The target is a protein annotated as a toxin, from an unclassified member of Candidatus Margulisiibacteriota, and the sequence may cover just one domain.

Target sequence: MKYTFSTHFLERLEERNISIEDVAALVYGEVDTIIVPSKTDEEIYLRLGFIRGKGLAVIVNRVTGVLVTVRRMRTNEERLF

The site comprises the strand from Thr33 to Pro37, its flanking loops, nearby Tyr45, Arg47 and Arg62, and the helix around Asn76 to Leu80. The binder is an antibody Fv.

Starting design: VH: QVQLVQSGAEVKKPGSSVKVSCKASGGSLSTLIISWVRQAPGQGLEWMGWILLVLDSENYAQKFQGRVIITADESSNTAYMELNSLKSEDTAVYYCAKSDPPRIGRDGSVTFMALDIWGQGTMVTVSS VL: DIVLTQTPLSLPVSLGDQASISCRSSQSLLEPDLGNSLHWYLQKPGQSPKLLIYKVSDRASGVPDRFSGSGSGTDFTLKISRVEAEDLGVYFCSQTLRGFPITFGAGTKLELK

Numbering is sequential along each chain. Binder residues are marked VH or VL, and unmarked residues are the target's. All structures and binding changes here are computed, not measured.

## Mutant 1

Together, VH isoleucine 104 to arginine, VH glycine 105 to arginine and VL aspartate 33 to tyrosine appear beneficial to predicted binding. VL Tyr33 trades the aspartate's Arg47 salt bridge and hydrogen bonds to Tyr3 and Tyr45 for packing against Gly29, Thr33, Ile35 and Arg47, plus hydrogen bonds to Thr33 and the Leu26 backbone. VH Arg104 keeps the backbone pairing with Thr33 but loses Ile35, and VH Arg105 only grazes Asp32. The credit cannot be divided, and all three carry forward.

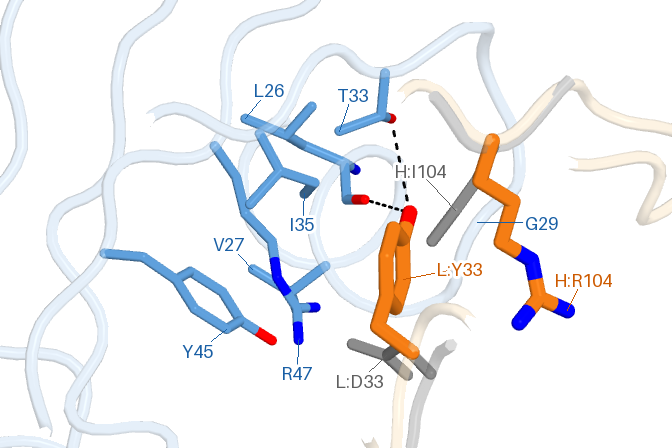
VL Asp33 to Tyr and VH Ile104 to Arg near Thr33, Ile35 and Arg47, with old side chains gray, new ones orange and target residues blue. Only one of the repeated predictions is pictured each time, with dashes for its possible hydrogen bonds; the text goes by what most predictions agree on, which may be fewer bonds.

## Mutant 2

VH serine 57 to asparagine probably tightens modelled binding. This CDR-H2 residue still rests against Lys39 and adds a hydrogen bond to the Pro37 backbone, plausibly because the amide reaches farther than the hydroxyl. This becomes the best design so far.

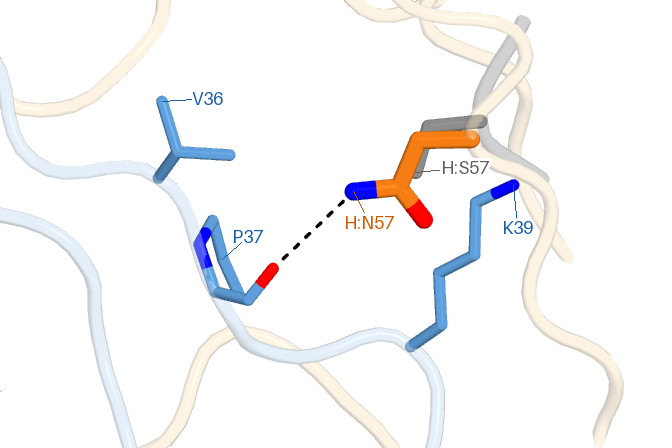
VH Ser57 to Asn beside Val36, Pro37 and Lys39.

## Mutant 3

With VH tryptophan 50 to lysine and VH arginine 105 to asparagine, the binder is expected to bind about as tightly. VH Lys50 loses the ring's packing on Pro37, while VH Asn105 still lies against Asp32, suggesting that neither original side chain is essential. Neither replacement is kept.

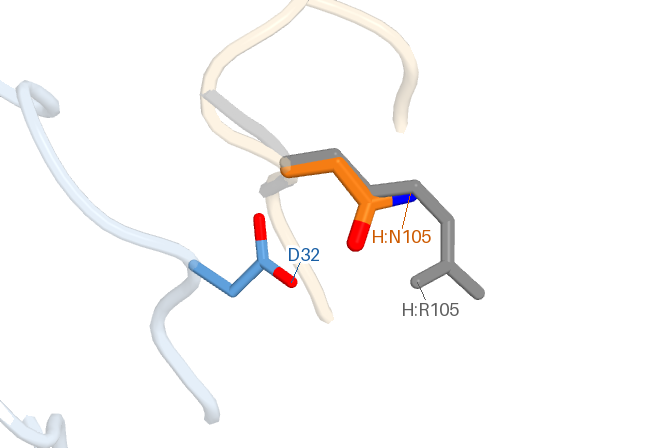
VH Arg105 to Asn beside Asp32.

## Mutant 4

VH leucine 52 to isoleucine, VH arginine 106 to tyrosine and VL phenylalanine 100 to leucine appear detrimental to predicted binding and are dropped. VL Leu100 loses the ring's packing on Pro37 and Ser38, and VH Ile52 no longer brushes Leu80. VH Tyr106 keeps Val31 but loses a backbone hydrogen bond to Asp32. Any of these could contribute.

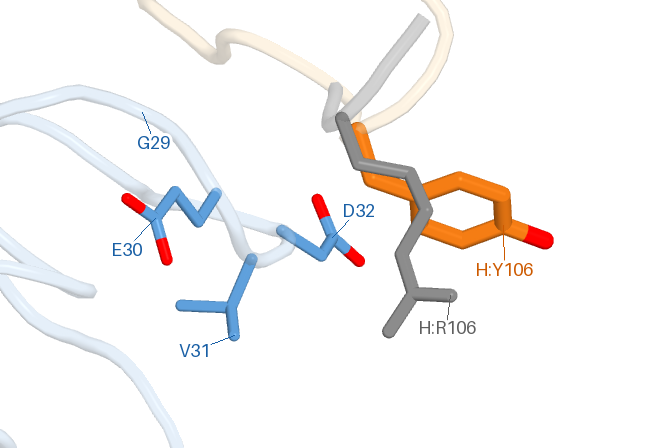
VH Arg106 to Tyr near Glu30, Val31 and Asp32.

## Mutant 5

VH arginine 104 to isoleucine, VL tyrosine 33 to aspartate and VL leucine 97 to phenylalanine probably leave modelled binding about as tight. The reversions restore packing on Ile35 and the Arg47 salt bridge, perhaps offsetting the tyrosine's lost contacts. VL Phe97 loses a marginal contact with Arg62. None is kept.

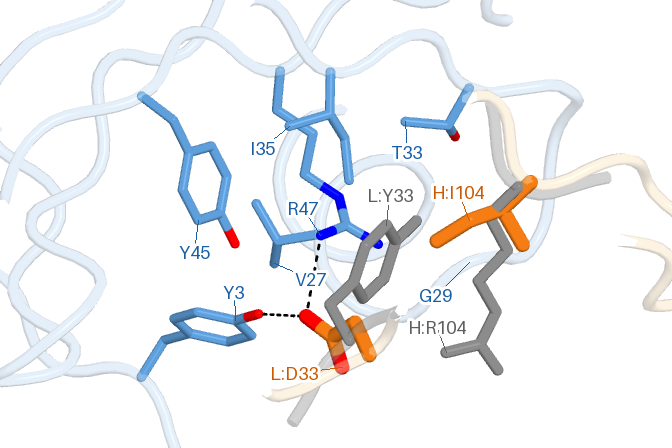
VL Tyr33 to Asp and VH Arg104 to Ile near Tyr3, Thr33, Ile35 and Arg47.

## Mutant 6

With VH phenylalanine 112 to glycine and VL serine 37 to alanine, the binder is expected to bind more tightly. Neither position touches the target steadily, before or after, so contacts do not explain the gain. An indirect effect on CDR-H3 or CDR-L1 shape is possible. This is now the best design so far.

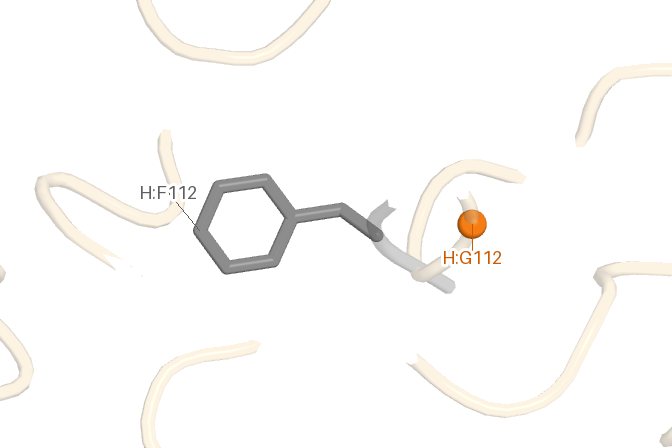
VH Phe112 to Gly, with no target residue close enough to draw.

## Mutant 7

VH arginine 106 to lysine appears inconsequential for predicted binding and is not kept. Lysine preserves both the packing on Val31 and the backbone hydrogen bond to Asp32, neither of which should need a guanidinium group.

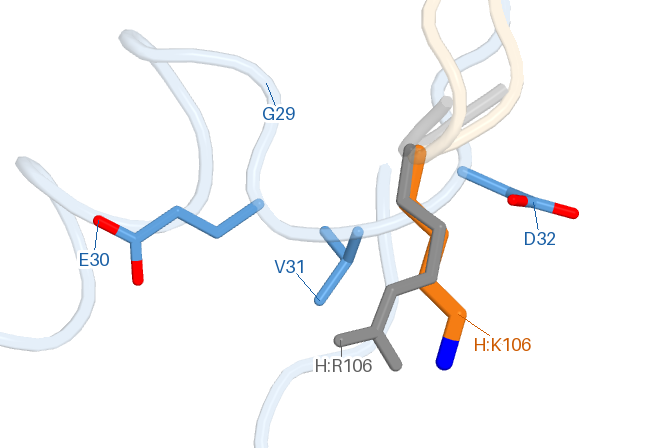
VH Arg106 to Lys near Val31 and Asp32.

## Mutant 8

VH arginine 103 to leucine and VL proline 32 to asparagine probably loosen modelled binding. VH Leu103 still packs against Ile34 but cannot form the Asp32 salt bridge, and VL Asn32 loses the proline's contact with Met1. Either loss could matter, and both replacements are dropped.

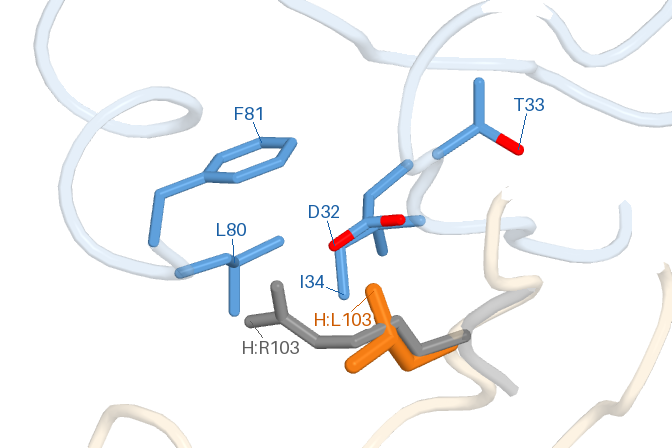
VH Arg103 to Leu near Asp32 and Ile34.

## Mutant 9

With VH threonine 31 to lysine, VH proline 101 to asparagine and VL leucine 34 to phenylalanine, the binder is expected to bind far less tightly. VH Lys31 gains a hydrogen bond to the Arg79 backbone but gives up Leu80, and its positive charge may sit poorly beside that arginine. VH Asn101 settles against Ile34, and VL Phe34 stays on Ile35. No single cause is clear, and none is kept.

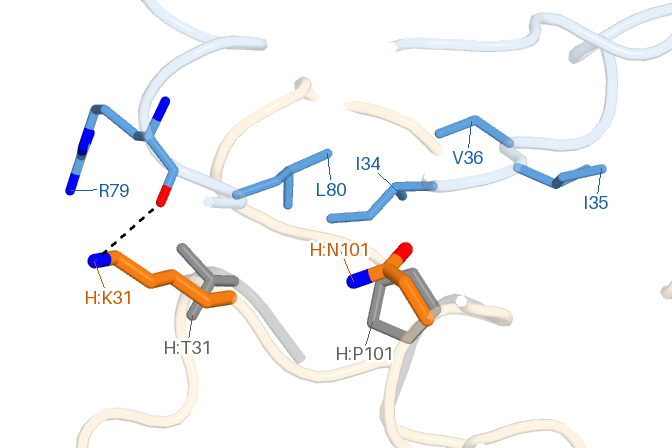
VH Thr31 to Lys and VH Pro101 to Asn near Ile34, Arg79 and Leu80.

## Mutant 10

VH tryptophan 50 to phenylalanine appears neutral for predicted binding and is not kept. Either ring only skims Pro37 here, so ring size seems unimportant.

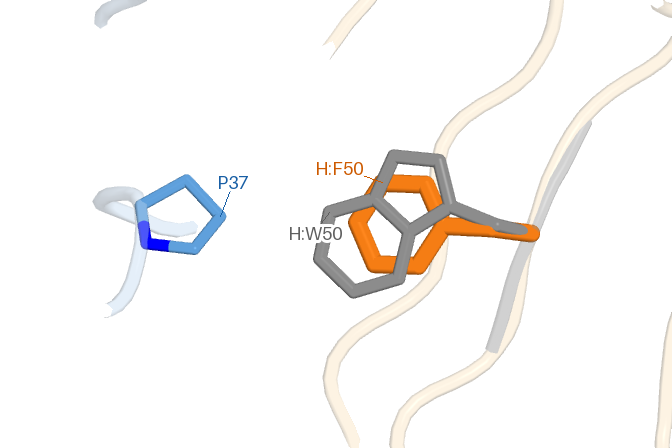
VH Trp50 to Phe beside Pro37.

## Mutant 11

VH leucine 55 to threonine, VH glutamate 58 to tyrosine and VH arginine 106 to tyrosine probably leave modelled binding unchanged. The shorter VH Thr55 only grazes Val36, Asn76 and Glu77, where leucine packed, and VH position 58 stays peripheral to Lys39. VH Tyr106 retains both Val31 and Asp32, making it a less likely sole cause of mutant 4's loss. None carries forward.

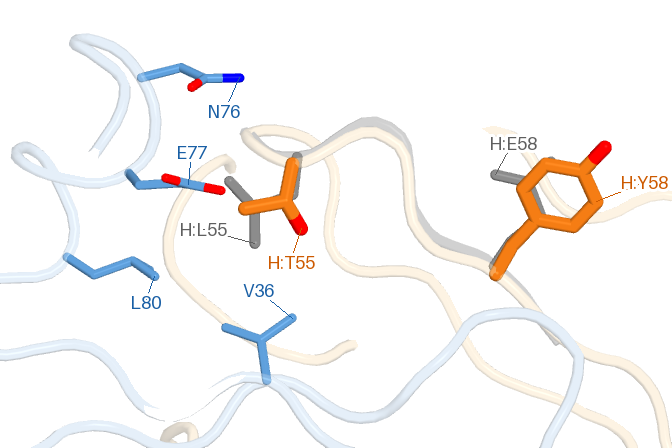
VH Leu55 to Thr and VH Glu58 to Tyr, shown with Val36, Asn76 and Glu77.

## Mutant 12

With VH arginine 103 to proline and VL tyrosine 33 to valine, the binder is expected to bind far less tightly. VH Pro103 loses the Asp32 salt bridge and most contact with Ile34, and its ring may distort the loop where it pairs with the target strand. VL Val33 retains only Arg47, losing Thr33 and Ile35. Both are dropped.

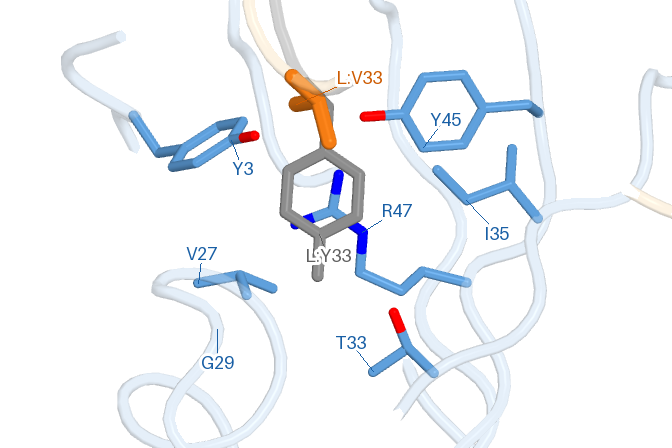
VL Tyr33 to Val near Thr33, Ile35 and Arg47.

## Mutant 13

VH arginine 105 to asparagine and VL leucine 34 to phenylalanine appear detrimental to predicted binding and are dropped. VH Asn105 drifts from Asp32. VL Phe34 still meets Ile35, but VH Pro102 no longer packs there. Since mutant 3 tolerates the asparagine and mutant 9 shares the phenylalanine, crowding by the ring is a plausible, unproven cause.

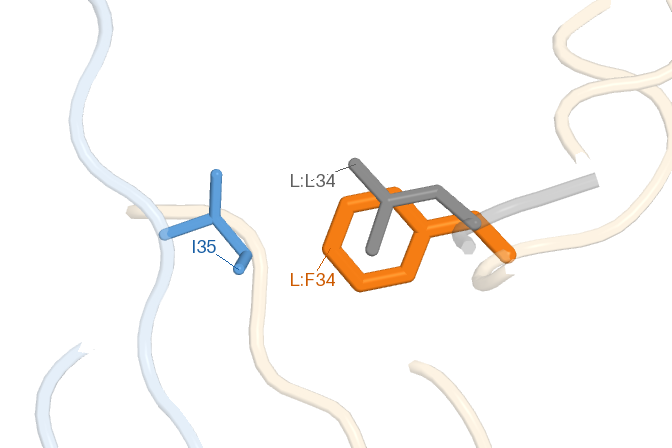
VL Leu34 to Phe beside Ile35.

## Mutant 14

VH serine 30 to alanine, VH aspartate 56 to glycine and VH arginine 103 to leucine probably leave modelled binding as tight. VH position 30 remains marginal to Arg79, and VH Gly56 keeps the backbone hydrogen bond to Lys39. VH Leu103 holds Ile34 without the Asp32 salt bridge, which shifts suspicion in mutant 8 toward VL Asn32. None is kept.

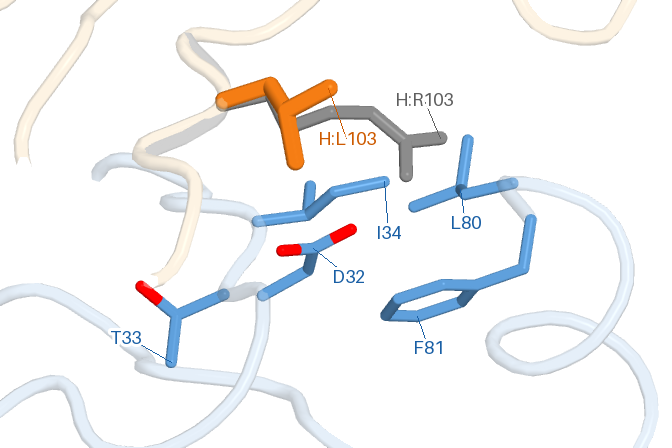
VH Arg103 to Leu near Asp32, Thr33 and Ile34.

## Mutant 15

With VH leucine 52 to phenylalanine and VH proline 101 to valine, the binder is expected to bind about as tightly. Light touches become packing, VH Phe52 on Leu80 and VH Val101 on Ile34. Losses elsewhere, including VH Asn57's hydrogen bond and VH Pro102's packing on Ile35, may cancel this. Neither carries forward.

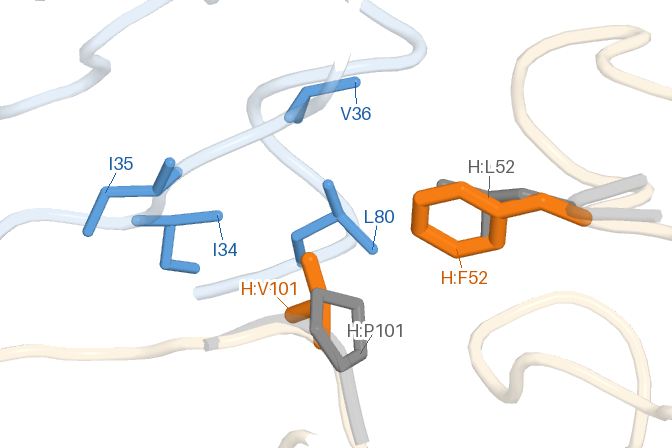
VH Pro101 to Val and VH Leu52 to Phe near Ile34 and Leu80.

## Mutant 16

VH serine 30 to asparagine, VH arginine 106 to asparagine and VL glutamate 31 to aspartate appear inconsequential for predicted binding. VH Asn30 still only brushes Arg79, and VH Asn106 preserves the Val31 and Asp32 contacts. The shorter VL Asp31 loses Tyr45 but keeps the Arg62 salt bridge. None is kept.

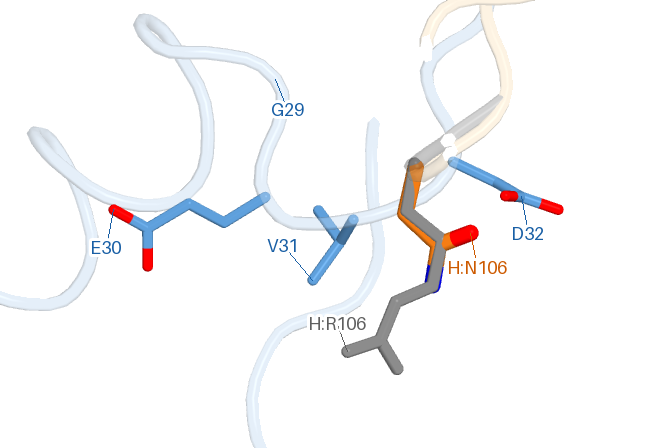
VH Arg106 to Asn near Val31 and Asp32.

## Mutant 17

On its own, VL tyrosine 33 to valine probably leaves modelled binding as tight, and it is not kept. Valine packs only against Arg47, so the tyrosine's contacts with Thr33 and Ile35 seem dispensable. Mutant 12's large loss therefore points to VH Pro103, alone or combined with the valine.

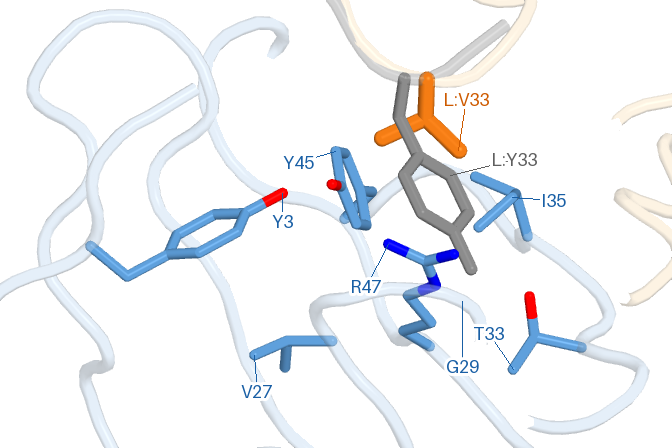
VL Tyr33 to Val beside Thr33, Ile35 and Arg47.

## Mutant 18

With VH leucine 55 to isoleucine and VL glycine 99 to leucine, the binder is expected to bind about as tightly. The similarly sized VH Ile55 keeps Val36, Asn76 and Glu77. VL Leu99 adds packing on Pro37 and Tyr45 without evident benefit. Neither is kept.

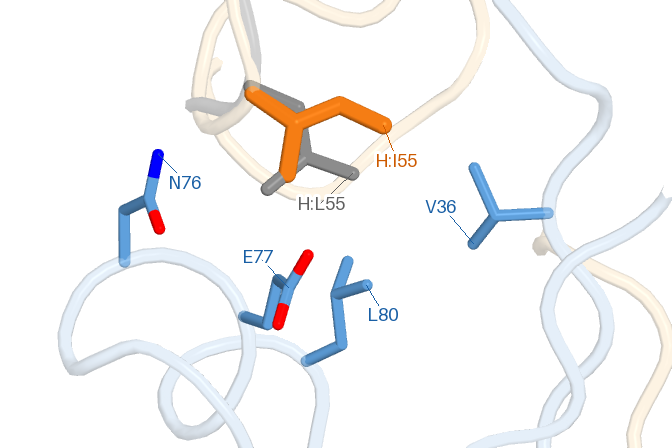
VH Leu55 to Ile near Val36, Asn76 and Glu77.

## The overall best design

Mutant 6 is best overall, with a confidently modelled interface and far better predicted binding than the start. It carries VH Asn57, Arg104, Arg105 and Gly112 with VL Tyr33 and Ala37.

Final design: VH: QVQLVQSGAEVKKPGSSVKVSCKASGGSLSTLIISWVRQAPGQGLEWMGWILLVLDNENYAQKFQGRVIITADESSNTAYMELNSLKSEDTAVYYCAKSDPPRRRRDGSVTGMALDIWGQGTMVTVSS VL: DIVLTQTPLSLPVSLGDQASISCRSSQSLLEPYLGNALHWYLQKPGQSPKLLIYKVSDRASGVPDRFSGSGSGTDFTLKISRVEAEDLGVYFCSQTLRGFPITFGAGTKLELK

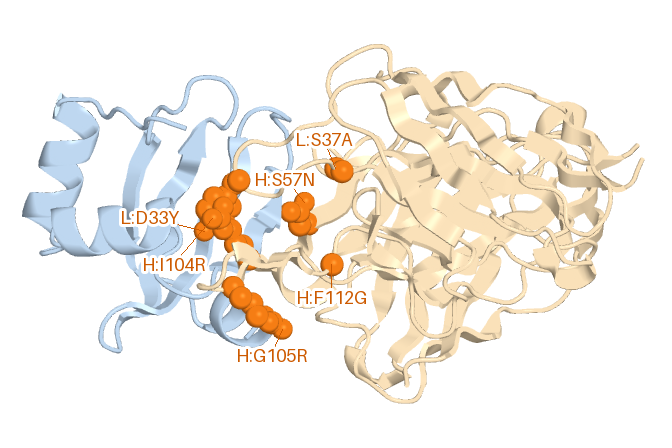
The final complex, with the target pale blue, the binder pale orange and side chains that differ from the start as orange spheres.

## What the target wants

The predictions favor a CDR-H3 whose backbone pairs with Thr33 and Ile35 through VH positions 104 and 102. VH position 103 suits a side chain that covers Ile34, whether arginine or leucine, while VH position 106 accepts varied chemistry. Asparagine at VH position 57, reaching the Pro37 backbone, is the only individually isolated gain. Glycine at VH position 112 and alanine at VL position 37 are favored as a pair.

Around this core, the modelled interface places VH Thr31, Val54 and Leu55 against the helix, with acidic VH Glu74 and VL Glu31 facing Arg79 and Arg62. VL position 33 tolerates tyrosine or valine against Arg47.

The predictions argue most against proline at VH position 103 and phenylalanine at VL position 34. Less certainly, they favor keeping VL Pro32 on Met1 and VL Phe100 on Pro37, and avoiding the combination of VH Lys31 and Asn101.